# Substitutions in an antibody against an ANTAR domain-containing protein

The target is an ANTAR domain-containing protein from Mycobacteriaceae.

Target sequence: MTQVDRRADPDSRRVIDLAIGILMGLRGCSEGEAFDDLVDAVHETGIGPAGLAAALTHVVGGKGERVAHQSEVIRVWGHLLTTRSGLRDRDHLN

Starting antibody Fv, its heavy (H:) and light (L:) chains each numbered sequentially: VH: EVQLVESGGGLVQPGGSLRLSCAASGFTDDYYEIHWVRQAPGKGLEWVASIRFFPIRTSYADSVKGRFTISADTSKNTAYLQMNSLRAEDTAVYYCARGANEDEFPLWDFAYWGQGTLVTVSS VL: DIQMTQSPSSLSASVGDRVTITCRASQSIGNRLAWYQQKPGKAPKLLIYSASSLQSGVPSRFSGSRSGTDFTLTISSLQPEDFATYYCQQFGFGPRIWTFGQGTKVEIK

Modelled complex:
Amino acid sequence: MTQVDRRADPDSRRVIDLAIGILMGLRGCSEGEAFDDLVDAVHETGIGPAGLAAALTHVVGGKGERVAHQSEVIRVWGHLLTTRSGLRDRDHLN
Amino acid sequence: EVQLVESGGGLVQPGGSLRLSCAASGFTDDYYEIHWVRQAPGKGLEWVASIRFFPIRTSYADSVKGRFTISADTSKNTAYLQMNSLRAEDTAVYYCARGANEDEFPLWDFAYWGQGTLVTVSS
Amino acid sequence: DIQMTQSPSSLSASVGDRVTITCRASQSIGNRLAWYQQKPGKAPKLLIYSASSLQSGVPSRFSGSRSGTDFTLTISSLQPEDFATYYCQQFGFGPRIWTFGQGTKVEIK
């Protein structure tokens, strides 16, 4: 069996940890529960954990700029985001 | 080479105890999550217990809750399944399994499996 | 608990046949489903994760799909090495619980 090298990008670890902290705050849950929430989202969306974490961090902390996977983040976590952050800027302006 | 190797199976009487070990090698990530899955002779697969070491979380199937305890020693890359009050229906091959890692983040699909260790509970 | 009802329990097929195996979840589980192959005397092997994502190293003749709570594993052209037992598995929805279907044995016709 070929050895699998899964060395992470240092930025990937950082952004995953940020996302776990964000989920703890949004849900009022433990670190373990937030970790489970991110794992669950990876399996629900098919998007890798670093990609989802980066998108969530940008959606929560950004100024309404569009980012990769934004629609999936909103689909998975949007019910938490509309009441606790500045995501109103990302609503329809029609 | 990534490997999971189970050990500690054997013959035990009803009401007895046994401890299984799952030794992991060749994995290069910091996240550790191990699952135990069993298969009775001629039967299907049954999930038994799971442990994630950081952040710590344990989970058990109802059929083993209160009788089995999962633990791990991350310094040895080893998970353990302590099985107490064993019953005939606990007779099975016990596999350990681990999810794929992506970005050093363990997932819940069982991408890696050991060879299994047989536990026989019989008088 | 979530029940996974897998069908058929067995089937007979010839090399080259298209094979379809289904799993039904007793409630909505989203895409939280995996498919495994198991040959006699061997540990299971992951084929499909997240309902439709092909595991690395698995031949492209395997595919997974979802319609609501119904999940399908398809082998587009059965090969001699594909005669095995197949299991679906739901994972992680709500509490941390993993549930396997009963299995489907694919036999040579």

All structures and outcomes here come from computation, not from laboratory measurement.

## Round 1: H:T28H/H:E102M

What do histidine in CDR-H1 and methionine in CDR-H3 do to the starting design, our first template?

Prediction: The variant is predicted to bind worse. H:Thr28 only grazes target Asp5 and Arg7, while H:Glu102 rests against target Pro49. The variant cannot be placed reliably, so its contacts offer no explanation.

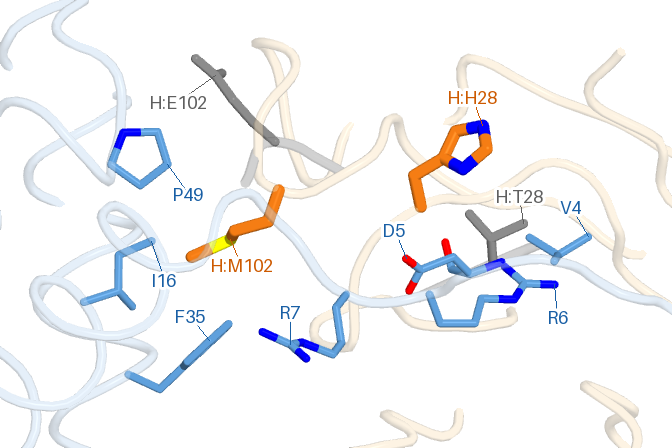
H:T28H/H:E102M near target Asp5, Arg7 and Pro49, with old side chains gray, new ones orange and target residues blue. Only one of the repeated predictions is pictured each time, with dashes for its possible hydrogen bonds; some don't hold up in repeat predictions, and the text doesn't count them.

## Round 2: H:R57H

Can histidine stand in for arginine in CDR-H2?

Prediction: Binding is predicted to be far worse. H:Arg57 forms a salt bridge with target Asp36, which the shorter, mostly neutral histidine is unlikely to reproduce. With the new pose uncertain, though, a poorly fitting ring could matter more than the lost charge.

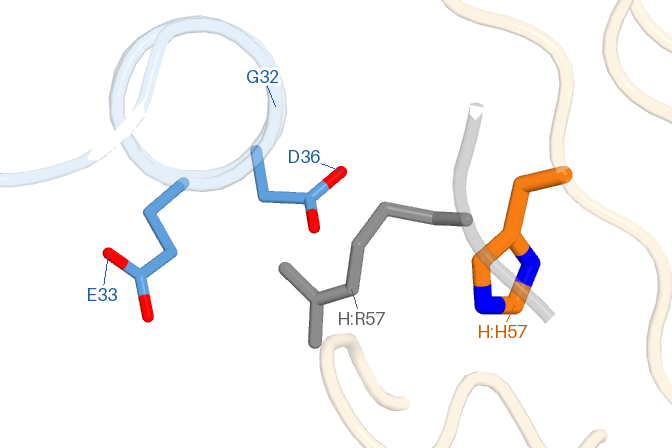
H:R57H beside target Gly32, Glu33 and Asp36.

## Round 3: L:N31L/L:R32Q

What if neighboring CDR-L1 residues become leucine and glutamine?

Prediction: This pair is predicted to bind far worse. L:Asn31 hydrogen-bonds with target Glu44, and L:Arg32 forms salt bridges with target Asp40 and Glu44. Removing a positive charge from this acidic patch is a plausible cause, but the substitutions come together and yield no trustworthy pose.

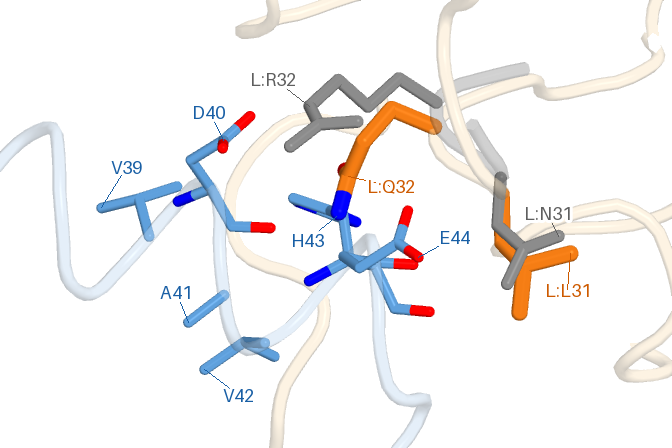
L:N31L/L:R32Q laid onto the template's pose, near target Asp40, His43 and Glu44.

## Round 4: H:R57H/L:G30H

How does the CDR-H2 histidine fare alongside another in CDR-L1?

Prediction: Far worse binding is expected. L:Gly30 only brushes target Glu44, and the variant's placement is unresolved. H:R57H does comparable damage alone, so we learn little about L:G30H.

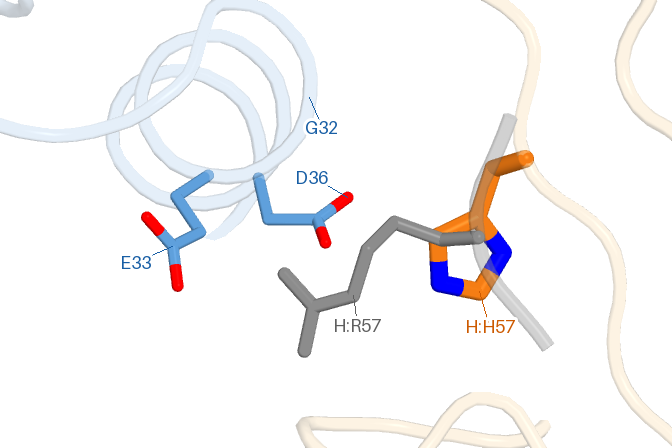
H:R57H with target Gly32, Glu33 and Asp36.

## Round 5: H:F105V

What happens when a CDR-H3 phenylalanine shrinks to valine?

Prediction: The design is predicted to bind better and becomes the template. H:Phe105 lies against a hydrophobic patch of target Ile16, Phe35, Leu38, Val39 and Pro49. Valine keeps only Phe35 and Pro49, and some packing elsewhere on target Val42, His43 and Glu44 disappears. The contacts do not explain the gain, although a compact, branched side chain may suit the loop better.

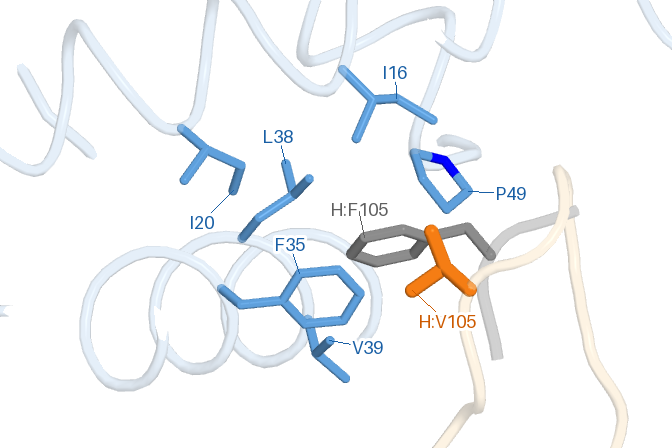
H:F105V among target Ile16, Phe35, Leu38, Val39 and Pro49.

## Round 6: H:E104G/L:F93A

What comes of trimming side chains in both CDR-H3 and CDR-L3?

Prediction: Better binding is predicted, and both substitutions join the template. H:Glu104, salt-bridged to target Arg13 in the starting design, hardly reaches it by this point, and glycine just skims target Ala8. L:Phe93 grazes target Asp40, whereas alanine makes no lasting contact. Shedding underused side chains or freeing the backbone may help, but neither substitution can be credited alone.

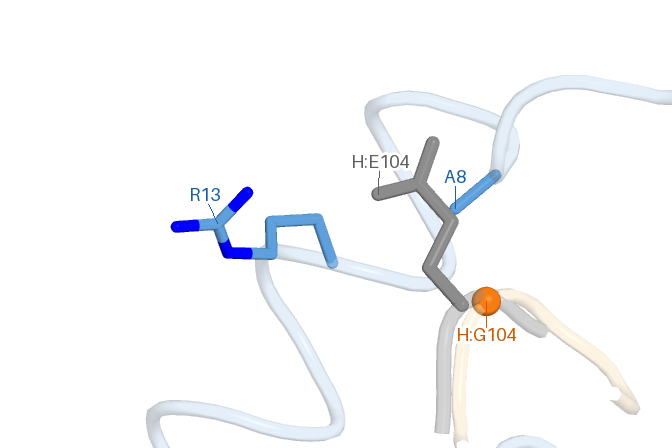
H:E104G near target Ala8 and Arg13.

## Round 7: H:P106A/H:D109E

How does CDR-H3 respond to losing a proline and lengthening an acid?

Prediction: It is predicted to bind far worse. H:Pro106 sits against target Phe35, while alanine merely brushes target His43. H:Glu109 gains a hydrogen bond to that histidine, but the antibody shifts, gaining packing on target Val39 and Val42 and losing some on Gly32 and Pro49. Proline's rigid ring may hold the loop in shape, though its role is not isolated.

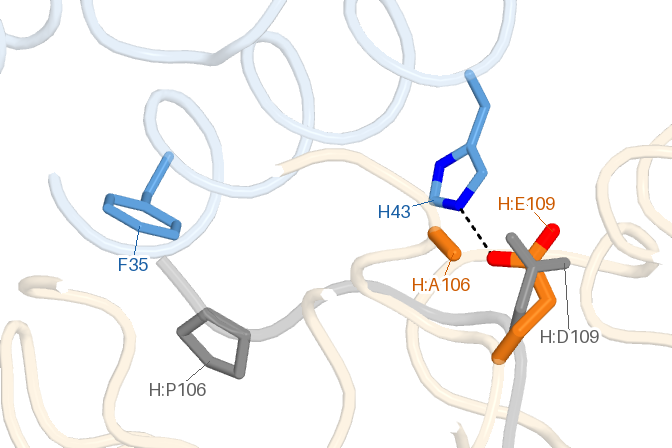
H:P106A/H:D109E with target Phe35 and His43.

## Round 8: H:L107G

What if the CDR-H3 leucine becomes glycine?

Prediction: Modelled binding is far worse. H:Leu107 leans on target Val42, and glycine leaves only a faint touch on target His43. The cost probably reflects lost hydrophobic packing, perhaps with a looser loop. H:Asp29 also ends up near target Asp5, bringing like charges together.

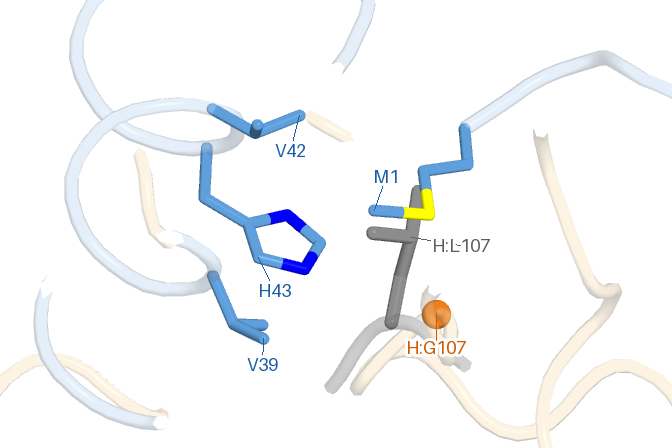
H:L107G near target Val39, Val42 and His43.

## Round 9: H:A111E/L:R32K

What do glutamate in CDR-H3 and lysine in CDR-L1 change?

Prediction: Binding is predicted to stay about the same, so the template stands. L:Lys32 preserves the salt bridges to target Asp40 and Glu44 and adds packing on His43. H:Ala111 scarcely reaches target Gln3, and glutamate finds no consistent partner.

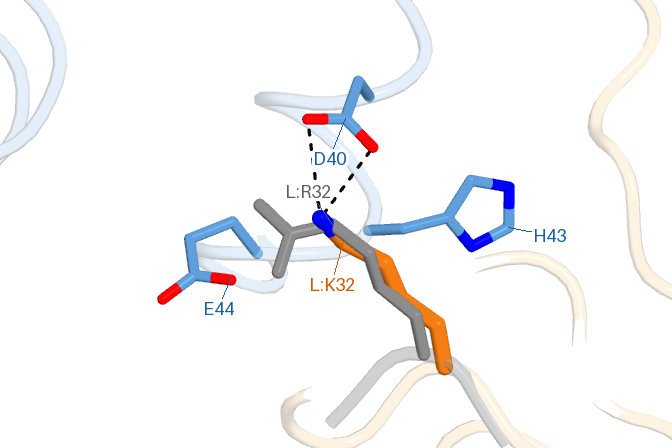
L:R32K facing target Asp40, His43 and Glu44.

## Round 10: H:N101T/H:W108I

Can threonine and isoleucine replace asparagine and tryptophan in CDR-H3?

Prediction: The variant is predicted to bind about as well, and is not kept. H:Trp108 spreads across target Asp36, Val39, Asp40 and His43. Isoleucine retains the packing on Val39 and His43 and the backbone hydrogen bond to His43, suggesting that the full ring is dispensable. Position 101 has little contact either way, while new hydrogen bonds from L:Asn31 may offset packing lost in CDR-H2.

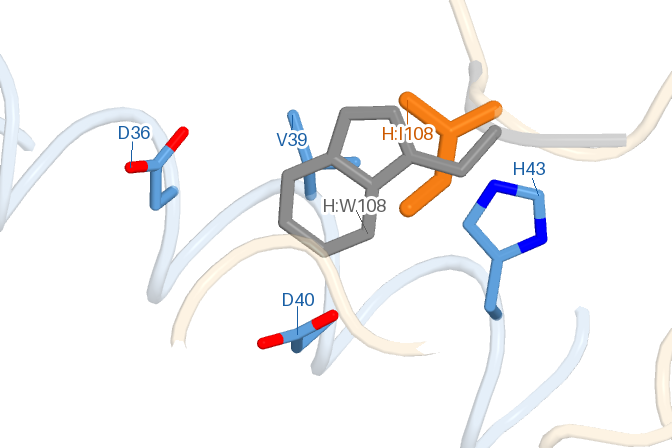
H:W108I against target Asp36, Val39, Asp40 and His43.

## Round 11: L:R32K

What does the CDR-L1 lysine do alone?

Prediction: Computed binding is essentially unchanged, and arginine stays. Lysine again pairs with target Asp40 and Glu44, suggesting that positive charge matters more here than arginine's shape.

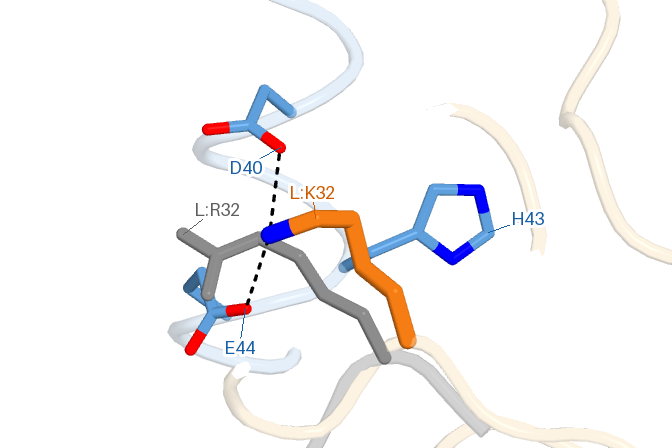
L:R32K beside target Asp40, His43 and Glu44.

## Round 12: H:D29F/H:V105I

How about phenylalanine in CDR-H1 with isoleucine in CDR-H3?

Prediction: Together they are predicted to bind far worse. Neither residue at position 29 holds a target contact, while H:Ile105 adds target Ile16 to valine's partners. The pose moves, with CDR-H3 engaging target Arg6 and L:Arg96 losing its salt bridge to target Asp36.

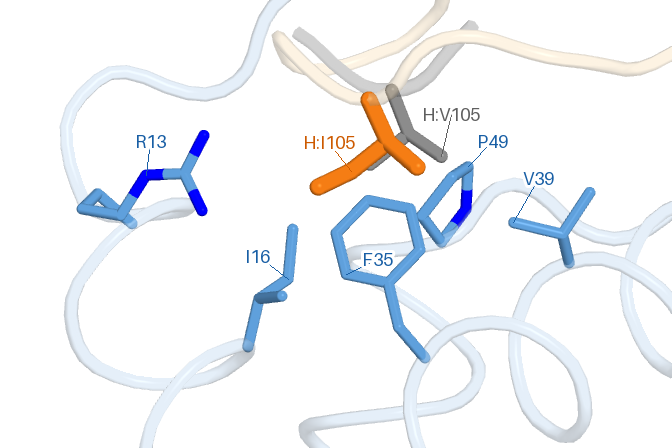
H:V105I near target Arg13, Ile16, Phe35 and Pro49.

## Round 13: H:V105I

And that isoleucine by itself?

Prediction: Similar binding is expected, so valine remains. Isoleucine keeps target Phe35 and Pro49 and reaches Ile16 without clear benefit. The previous loss therefore points to H:D29F, alone or in combination, possibly through an altered loop shape.

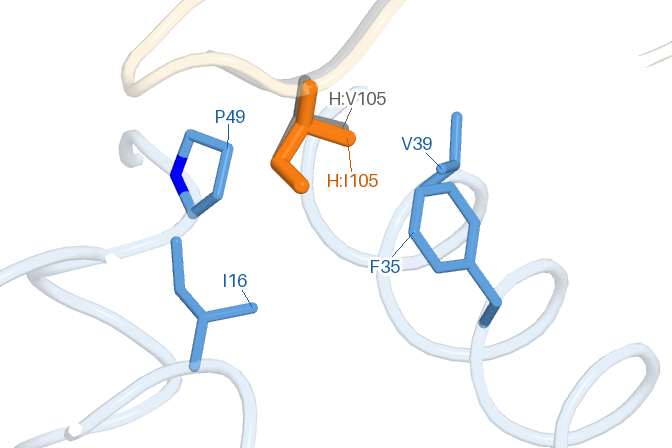
H:V105I with target Ile16, Phe35, Val39 and Pro49.

## Round 14: L:G30W

What follows when a CDR-L1 glycine grows into tryptophan?

Prediction: Predicted binding hardly moves, and the template is retained. L:Gly30 has no stable contact, while tryptophan lies against target Glu44. There appears to be room for bulk, but a ring against a flexible, charged side chain may add little.

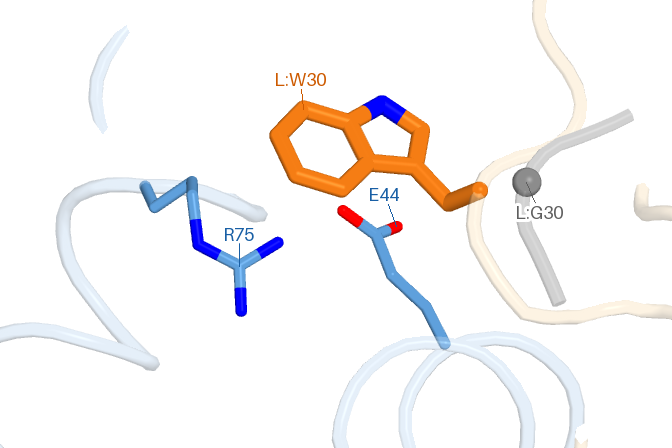
L:G30W near target Glu44 and Arg75.

## Round 15: H:F27L/H:R57T

What about leucine in CDR-H1 with threonine in CDR-H2?

Prediction: The pair is predicted to bind about equally well, and is not adopted. Threonine gives up the salt bridge to target Asp36 and only skims Gly32. H:Leu27 brushes target Asp5, where H:Val2 also gains packing. Either these changes compensate or the bridge is dispensable, perhaps because H:Arg52 and L:Arg96 also pair with Asp36.

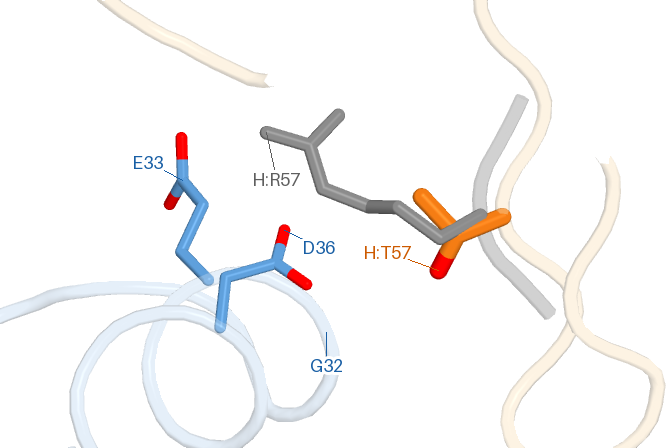
H:R57T beside target Gly32, Glu33 and Asp36.

## The resulting design: H:E104G/H:F105V/L:F93A

The best design is the template from round 6. It is predicted to bind far better than the start, with moderate confidence in its modelled interface.

Final sequence: VH: EVQLVESGGGLVQPGGSLRLSCAASGFTDDYYEIHWVRQAPGKGLEWVASIRFFPIRTSYADSVKGRFTISADTSKNTAYLQMNSLRAEDTAVYYCARGANEDGVPLWDFAYWGQGTLVTVSS VL: DIQMTQSPSSLSASVGDRVTITCRASQSIGNRLAWYQQKPGKAPKLLIYSASSLQSGVPSRFSGSRSGTDFTLTISSLQPEDFATYYCQQFGAGPRIWTFGQGTKVEIK

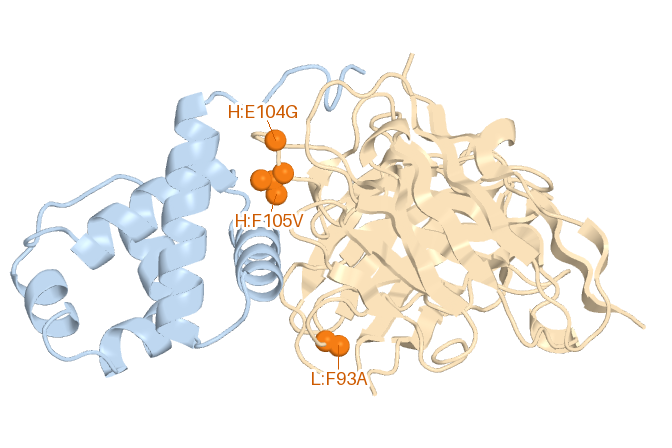
The whole complex, target pale blue and antibody pale orange, with side chains that differ from the start as orange spheres.

## What this target wants

The predictions favor positive side chains along the target's acidic helix: H:Arg52 and L:Arg96 at Asp36, neither varied here, and arginine or lysine at L:32 facing Asp40 and Glu44.

They also favor hydrophobic packing from CDR-H3. That means valine or isoleucine at H:105 against target Phe35 and Pro49, H:Pro106 on Phe35, H:Leu107 on Val42, and tryptophan or apparently isoleucine at H:108 on Val39 and His43. Small residues at H:104 and L:93 are favored as a pair.

They disfavor histidine at H:57 and glycine at H:107. Paired substitutions also caution against neutralizing L:32, replacing H:Pro106 or putting phenylalanine at H:29. Extra contacts alone do not guarantee better predicted binding.